# A nanobody against a STAS/SEC14 domain-containing protein

The target, a STAS/SEC14 domain-containing protein from the Patescibacteria group: MSKDDKNLDIKVGAGNILNLTIAGDISGSNMAKLTEWIQEVKQSILDLHKKTGDRVLCLVDITGLEKYDPEAITILADMMKENEPHIKKTATFGGSKYVVLAEDVVVALSGRKNLKGFEKKEKALAWLNGEDEAAEADPEVEL

The starting nanobody: DVQLQASGGGSVQAGGSLRLSCVASQNLSSSFYLGWYRQVPGSQRERVALIFLDRIVYAGSVEGRFTISRDNAKNSIYLQMNNLKPEDSAVYYCRAKVEGDYWGQGTQVTVSS

Predicted complex (target, then binder):
Amino acid sequence: MSKDDKNLDIKVGAGNILNLTIAGDISGSNMAKLTEWIQEVKQSILDLHKKTGDRVLCLVDITGLEKYDPEAITILADMMKENEPHIKKTATFGGSKYVVLAEDVVVALSGRKNLKGFEKKEKALAWLNGEDEAAEADPEVEL
Amino acid sequence: DVQLQASGGGSVQAGGSLRLSCVASQNLSSSFYLGWYRQVPGSQRERVALIFLDRIVYAGSVEGRFTISRDNAKNSIYLQMNNLKPEDSAVYYCRAKVEGDYWGQGTQVTVSS
């Protein structure tokens, strides 16, 4: 009954990796939910940083993201930029071709060098865990 | 259905300047995504400059040297390239999103040392 927020989710997973989900429709009418969720993400990062003494590793599941508008992209990019001092690395995975373009814009607008997209979860996790030769840094190629 | 026509490429010596133009067949004022990309043979296409809504970003390798701009009255996107270097040699593509995702045909830039 209270599972309406599965589109915008936050969980601490194995290895103290912060697992975020961005799914469904994050356009227009859902902006208030997105803004509220962003504050929860910010707080979760601060809490996890305090608990572990280290900058946070984030894994973002965008497999289910179906719809966004440009304003949501700028809001997410600003969140990624603001959170950067407490983040060691952020990896995203599962984006459709349509979503990969939005991800590329988030990377560009955030100015972060430690934010990369991956096709599969396993490659994202490998990169987060210190694999120096990440199997694929998502080039964000839209051909 | 939007067509983008890129122009302004050519050969220049290092330190020189070029201005690329991209003219759209339709009005671009509602576009939230206007960009310039470049590609060297054998490499992936890379984003050089982007206007996204009211935000502008540049690739680090060109920041301070290149300027993207738009002229909505002329349905045009520009890339002013100053202090050009041999590593800037590439085919440059404009891109615009207006209900769809459209690319120009490319214009070659060659910078000789």
């Amino acid at each position: 009954m209270s599972k309406d927020d599965k589109n915008l989710d936050i969980k601490v997973g194995a290895g103290n990796i912060l697992n975020l989900t961005i799914a469904g429709d994050i356009s227009g009418s859902n902006m208030a939910k997105l803004t509220e969720w962003i504050q929860e993400v910010k707080q979760s990062i601060l809490d996890l940083h305090k608990k572990t003494g280290d900058r946070v590793l984030c894994l973002v599941d965008i497999t289910g993201l179906e719809k966004y508008d440009p304003e949501a992209i700028t809001i997410l990019a600003d969140m990624m930029k603001e959170n950067e001092p407490h983040i060691k690395k952020t990896a995203t995975f599962g984006g459709s071709k349509y979503v990969v373009l939005a991800e590329d814009v988030v990377v560009a607008l955030s100015g972060r060098k430690n934010l990369k997209g991956f096709e599969k979860k396993e490659k994202a996790l490998a990169w987060l865990n210190g694999e120096d030769e990440a199997a694929e840094a998502d080039p964000e190629v839209e051909l | 259905d939007v067509q983008l026509q890129a122009s302004g490429g050519g050969s220049v010596q290092a330190g020189g300047s070029l201005r690329l133009s991209c003219v759209a067949s339709q009005n671009l004022s509602s576009s939230f995504y206007l960009g310039w990309y470049r590609q060297v043979p054998g490499s992936q296409r890379e984003r050089v400059a982007l206007i996204f809504l009211d935000r502008i970003v540049y690739a680090g390798s060109v920041e301070g040297r290149f300027t993207i701009s738009r002229d909505n009255a002329k349905n045009s996107i520009y890339l002013q390239m100053n202090n050009l270097k041999p590593e800037d040699s590439a085919v440059y593509y404009c891109r615009a999103k207006v209900e769809g995702d459209y690319w120009g045909q490319g214009t070659q830039v060659t910078v000789s040392s």

The site is a largely hydrophobic, helical surface. Target Pro70, Ile73 and Thr74 form one stretch, and Leu101, Val105, Ala108 and Leu109 another, with acidic Asp78 and Asp104 alongside. Numbering runs sequentially along each chain, not by an antibody scheme.

All structures and outcomes here are computed predictions, not measurements. Each mutant is built on and compared with the reference, the best design so far.

## The CDR loops and the helical face

The first mutant, Ser30→Asn + Val98→Ile, changes CDR1 and CDR3 residues that make no lasting target contact. The binder ends up with about the same predicted binding. Neither new side chain engages the target, and the starting design remains the reference.

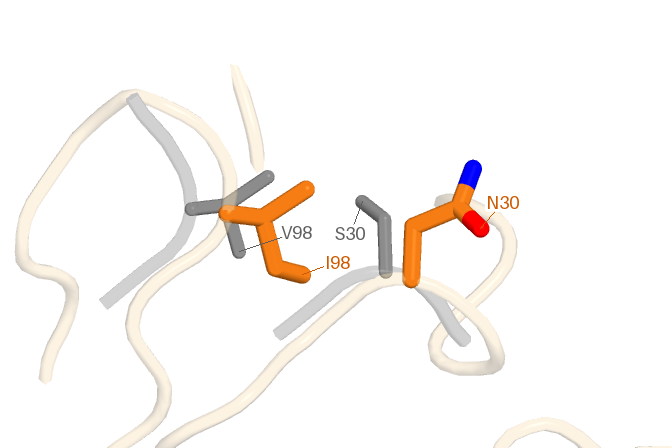
Ser30→Asn + Val98→Ile, with old side chains gray and new ones orange; target residues, blue elsewhere, are too distant to draw. Dashes in these pictures mark polar contacts in a single prediction; only those that persist from model to model count as bonds in the text.

Phe52→Leu + Val57→Phe alters CDR2, where Phe52 lies against target Pro70, Ile73, Thr74, Val105 and Leu109, and Val57 against target Ala108 and Leu109. For this pair, predicted binding is far lower. No reliable binding arrangement emerges. Leucine may underfill the space spanned by the ring, phenylalanine may crowd position 57, or both.

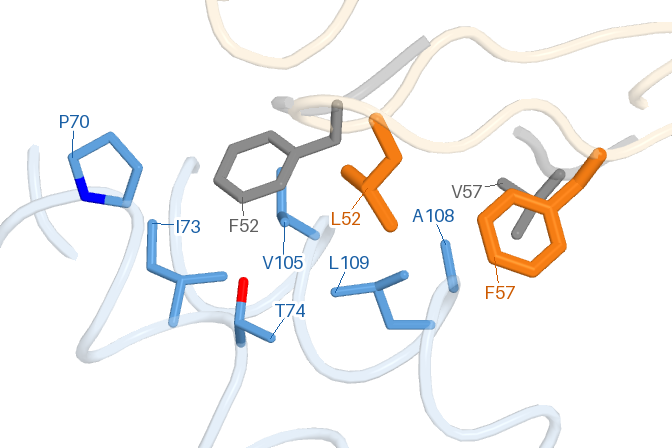
Phe52→Leu + Val57→Phe, with target Pro70, Ile73, Thr74, Val105, Ala108 and Leu109.

In Leu53→Met + Arg55→Tyr, the original leucine touches target Pro70 and Glu71, while the arginine meets target Thr74 and Leu109 and forms a salt bridge with Asp78. What these swaps produce is much weaker predicted binding. The complex cannot be modelled with confidence. Losing the charge pair is a plausible cause, though methionine may contribute.

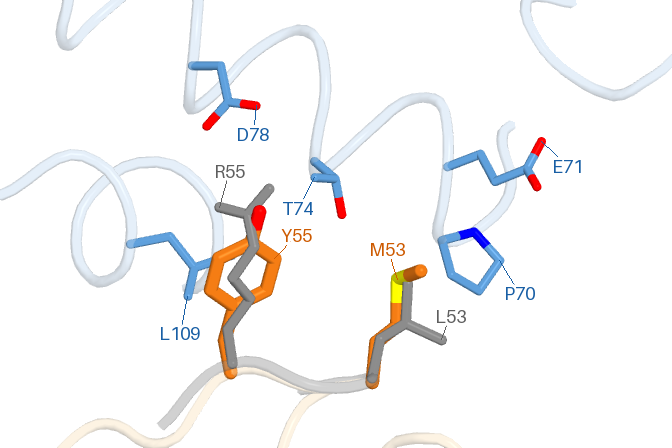
Leu53→Met + Arg55→Tyr, with target Pro70, Glu71, Thr74, Asp78 and Leu109.

Tyr33→Ser + Phe52→Tyr + Arg95→Tyr changes the central Phe52, a tyrosine resting on target Leu101 and Val105, and an arginine grazing Leu101. This variant is predicted to bind about as well, and is not kept. Tyr52 retains the ring's contacts and hydrogen-bonds to the backbone of target Pro70. Ser33 loses contact, but Tyr95 covers target Leu101 and binder Tyr37 hydrogen-bonds to target Asp104, so gains may offset losses.

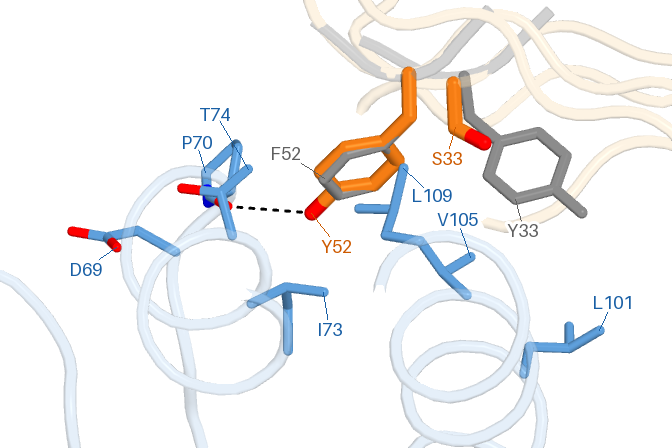
Phe52→Tyr + Tyr33→Ser, with target residues including Pro70, Ile73, Leu101 and Val105.

Phe32→Leu + Phe52→Leu removes two rings that both touch target Pro70. The pair likely disfavors complex formation strongly, leaving no dependable model of the contacts. Both mutants carrying Leu52 fare badly, which suggests a need for an aromatic there, although neither isolates that swap.

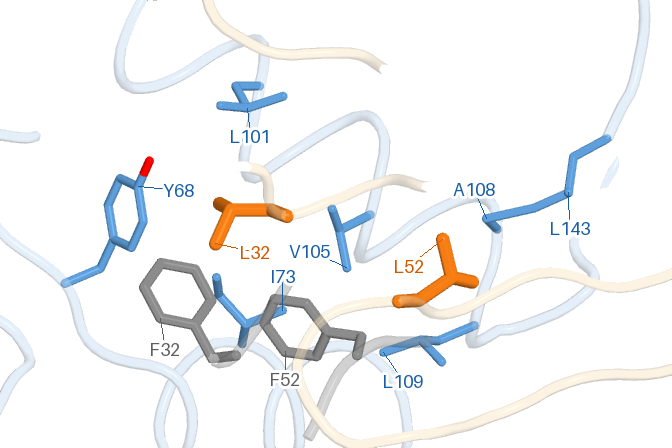
Phe32→Leu + Phe52→Leu, with target residues including Tyr68, Ile73, Leu101, Val105 and Leu109.

## The edge at target Pro70 and Glu71

Leu53→Gly + Arg95→Ser removes the side chain lying on target Pro70 and Glu71 and shortens the one brushing target Leu101. The binder ends up binding about as well in the prediction, and the reference stands. Gly53 loses contact, and binder Phe52 and Arg55 leave target Thr74. Perhaps in compensation, binder Phe32 reaches target Ile73 and binder Tyr37 hydrogen-bonds to target Asp104.

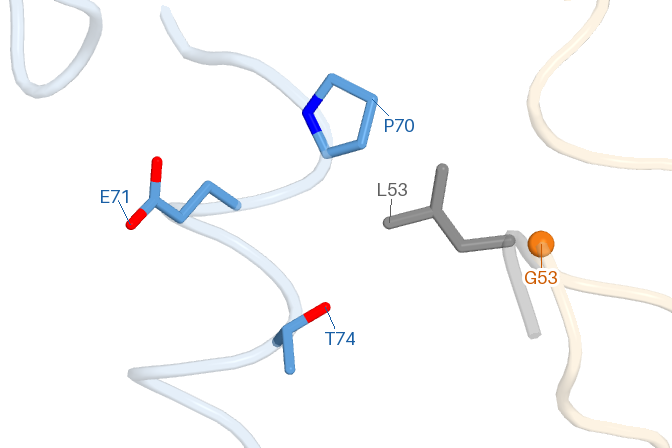
Leu53→Gly, with target Pro70, Glu71 and Thr74.

Phe32→Tyr + Leu53→Glu + Arg95→His revisits those positions, along with the CDR1 ring on target Pro70. For this mutant, computed binding is steady, so the reference is unchanged. Tyr32 keeps that contact, Glu53 and His95 only skim the target, and binder Lys97 gains a hydrogen bond to target Tyr68. The packing of Leu53 appears dispensable.

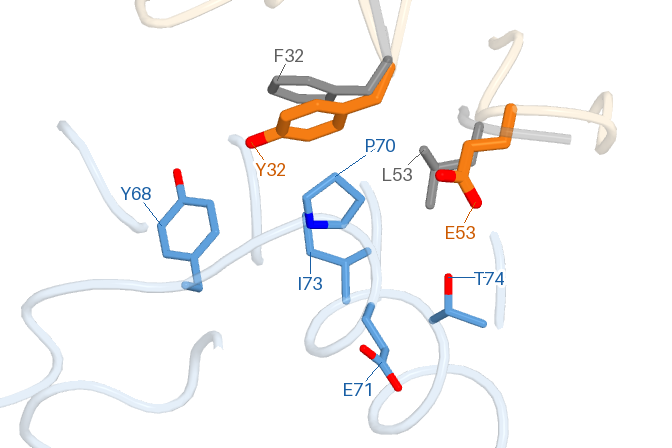
Leu53→Glu + Phe32→Tyr, with target Tyr68, Pro70, Glu71, Ile73 and Thr74.

Leu53→Phe + Val57→Tyr puts rings where aliphatic side chains meet target Pro70 and Glu71, and Ala108 and Leu109, respectively. What this produces is far weaker predicted binding. The nanobody has no convincing placement, possibly because one or both positions lack room for a ring.

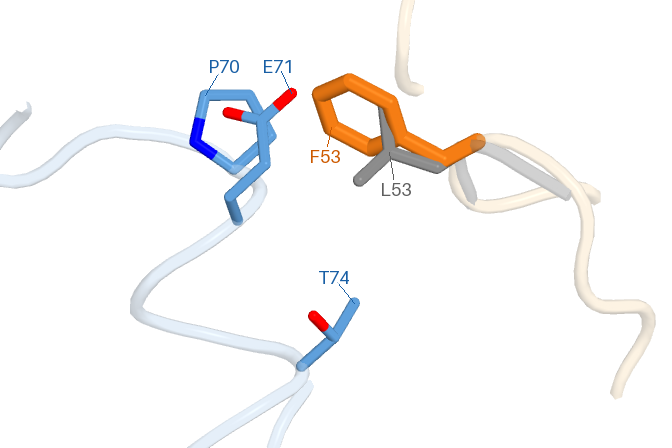
Leu53→Phe, overlaid on the reference pose, with target Pro70, Glu71 and Thr74.

Leu53→Tyr + Arg95→His again replaces the leucine on target Pro70 and Glu71 and the arginine near target Leu101. The variant is predicted to bind much worse, and its position on the target is uncertain. Since His95 is tolerated in an earlier mutant, suspicion falls on the ring at 53.

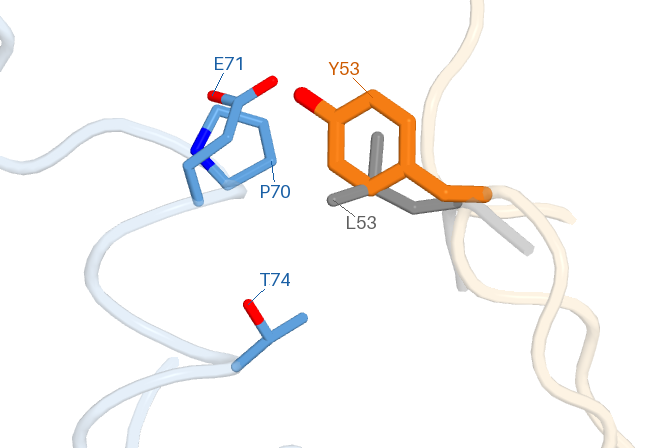
Leu53→Tyr, overlaid on the reference pose, with target Pro70, Glu71 and Thr74.

## The stretch from target Leu101 to Leu109

Phe52→Gln + Val57→Arg + Arg95→Lys changes the central ring, the valine on target Ala108 and Leu109, and the light contact with target Leu101. The combination likely disfavors complex formation heavily. No trustworthy structure results, but polar and charged replacements at 52 and 57 would plausibly suit this nonpolar patch poorly.

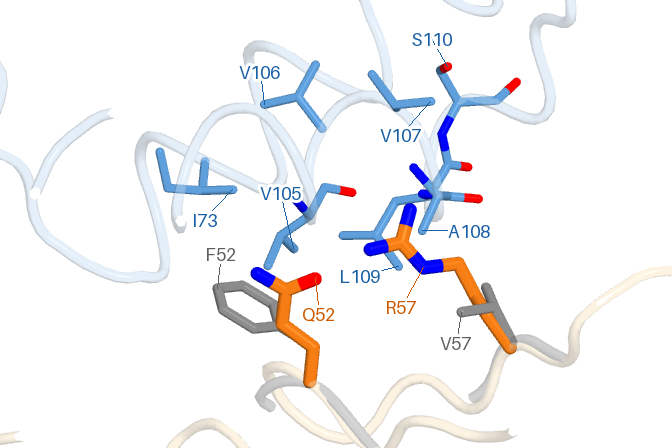
Phe52→Gln + Val57→Arg, overlaid on the reference pose, with target residues including Ile73, Val105, Ala108 and Leu109.

In Phe32→Tyr + Tyr33→Thr + Arg95→Lys, the outgoing rings touch target Pro70, Leu101 and Val105, and the arginine grazes Leu101. The binder ends up with far worse predicted binding and no well-defined docking. The contacts do not explain this, since Tyr32 and a small residue at 33 are each tolerated in other combinations.

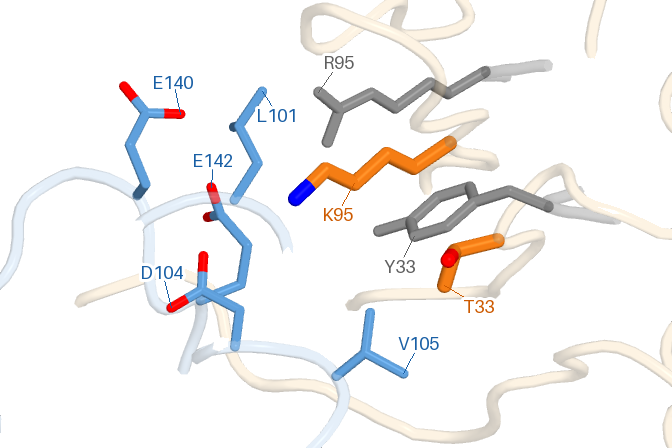
Tyr33→Thr + Arg95→Lys, with target Leu101, Asp104, Val105, Glu140 and Glu142.

Tyr33→Phe + Val57→Ala removes the hydroxyl from the ring on target Leu101 and Val105 and trims the side chain on target Ala108 and Leu109. For this pair, predicted binding is higher, and the mutant becomes the reference. Both positions keep their partners, while binder Arg47 and Leu50 now reach target Ala108. Smaller side chains may let the surfaces settle closer, though neither swap can be credited alone.

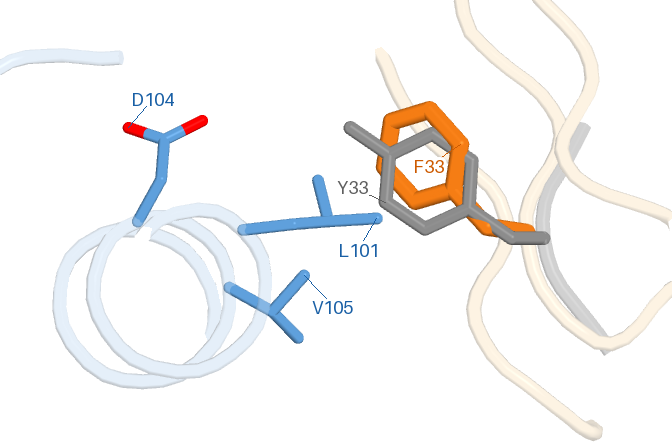
Tyr33→Phe, with target Leu101, Asp104 and Val105.

Leu53→Glu + Lys97→Ala replaces the leucine on target Pro70 and Glu71 and a lysine lying against target Leu101. What it produces is weaker modelled binding. Glu53 retains only Pro70, Ala97 hardly reaches Leu101, and binder Ala57 loses target Leu109. Although binder Phe32 and Arg95 move onto Leu101, the shift toward negative charge may be unwelcome at this acidic site.

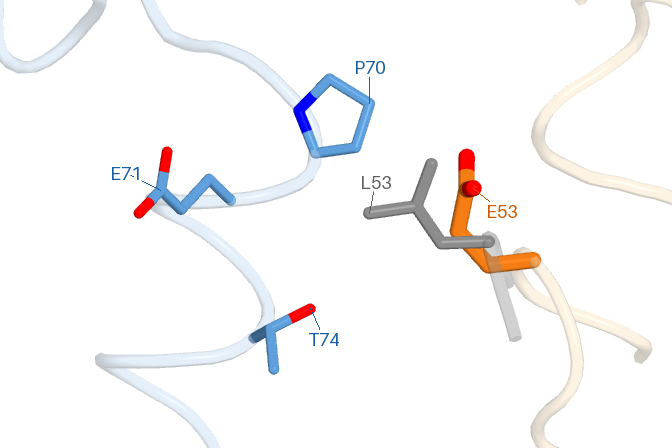
Leu53→Glu, with target Pro70, Glu71 and Thr74.

## CDR1 and the neighboring loops

In Phe32→Tyr + Leu50→Val + Ile56→Phe, the old residues touch target Pro70, Ala108 and, faintly, Leu109, respectively. This variant is predicted to bind far worse. Tyr32 holds its contact and Phe56 remains marginal, but Val50 no longer reaches the target. Shortening position 50 may be responsible, though bulk at 56 could also disturb CDR2.

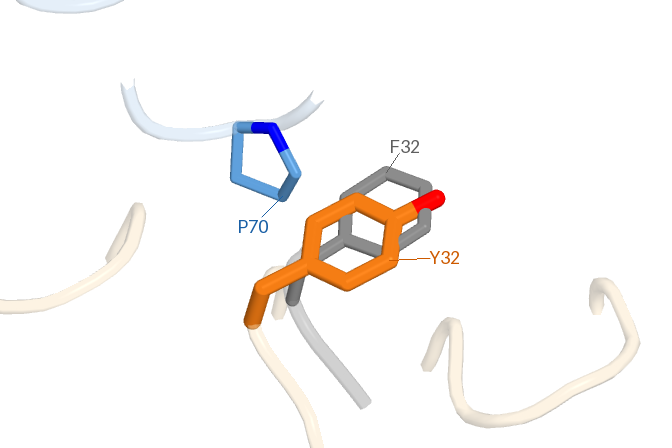
Phe32→Tyr, with target Pro70.

Phe33→Tyr + Arg55→Pro restores the original ring on target Leu101 and Val105 and replaces the arginine contacting target Thr74, Asp78 and Leu109. The pair likely disfavors complex formation sharply, and no credible bound arrangement appears. Tyr33 is compatible with the starting complex, so proline is the likelier cause: it cannot form the salt bridge and constrains the backbone.

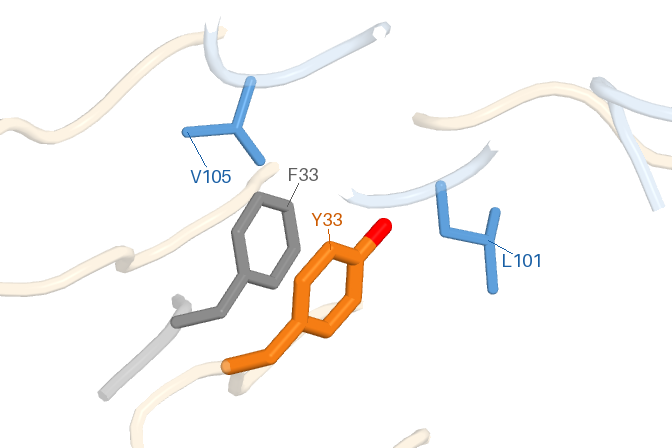
Phe33→Tyr, with target Leu101 and Val105.

Phe32→Leu + Leu53→Gln + Lys97→Ala changes two residues on target Pro70 and the lysine on target Leu101. The binder ends up with better predicted binding, making this the new reference. Leu32 shifts to target Ile73 and Leu101, Gln53 stays on Pro70, and binder Ala97 and Asp101 both touch target Leu101. Binder Arg95 takes over from Arg47 in a salt bridge to target Asp104. Since Ala97 also appears in a losing mutant, the gain may reflect repacking by Leu32, a neutral residue at 53, or the combination.

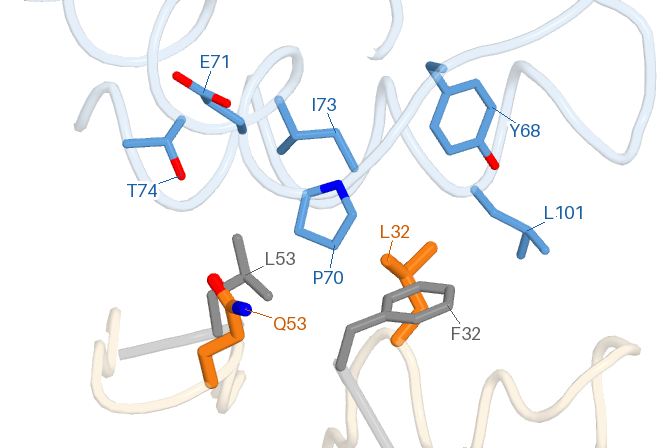
Phe32→Leu + Leu53→Gln, with target Tyr68, Pro70, Glu71, Ile73, Thr74 and Leu101.

Ser31→Ala + Val98→Ile changes two residues without persistent target contacts. For this mutant, predicted binding is higher, and both swaps are kept. Neither new residue engages the target, so contacts do not explain the gain. An effect on loop shape is possible.

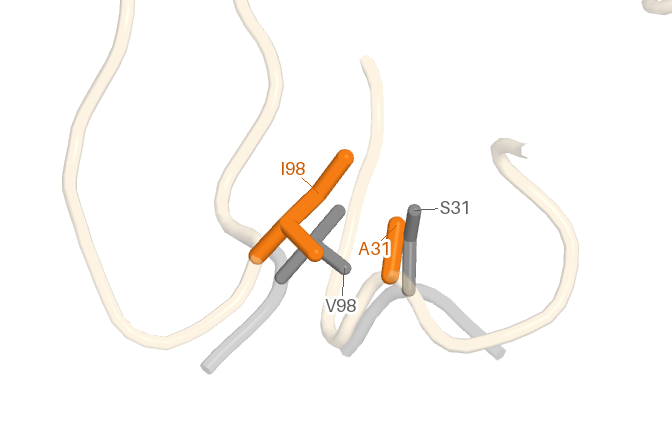
Ser31→Ala + Val98→Ile, with no target residue near enough to draw.

## The whole interface

The best design carries Ser31→Ala + Phe32→Leu + Tyr33→Phe + Leu53→Gln + Val57→Ala + Lys97→Ala + Val98→Ile. It is predicted to bind far better than the start, with a confidently modelled interface.

Its sequence: DVQLQASGGGSVQAGGSLRLSCVASQNLSSALFLGWYRQVPGSQRERVALIFQDRIAYAGSVEGRFTISRDNAKNSIYLQMNNLKPEDSAVYYCRAAIEGDYWGQGTQVTVSS

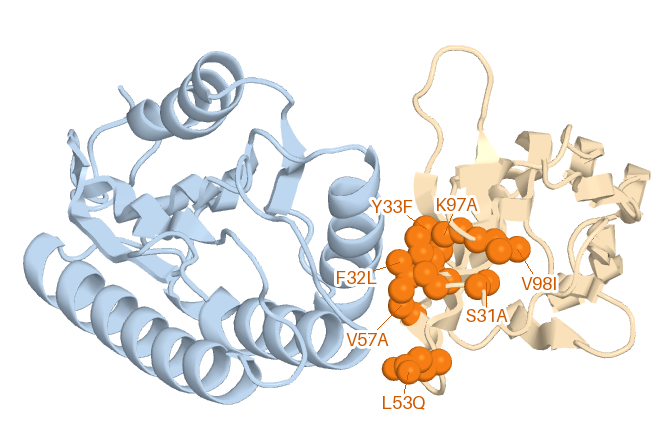
The final complex, with the target pale blue, the binder pale orange and side chains that differ from the start as orange spheres.

The predictions favor a binder that covers both helical stretches with closely fitting hydrophobic side chains. An aromatic at binder position 52 spans target Pro70, Ile73, Val105 and Leu109. Binder Leu32, Phe33 and Ala97 gather around target Leu101, while leucine at 50 and a small residue at 57 cover target Ala108. Binder Arg55 and Arg95 pair with target Asp78 and Asp104, though position 95 accepts several replacements. At binder position 53, a neutral, nonaromatic residue such as glutamine fits well.

The changes to avoid, all inferred from combined swaps, are losing the binder's ring at 52 or its arginine at 55, shortening Leu50, placing a ring at 53, and adding bulk at 57.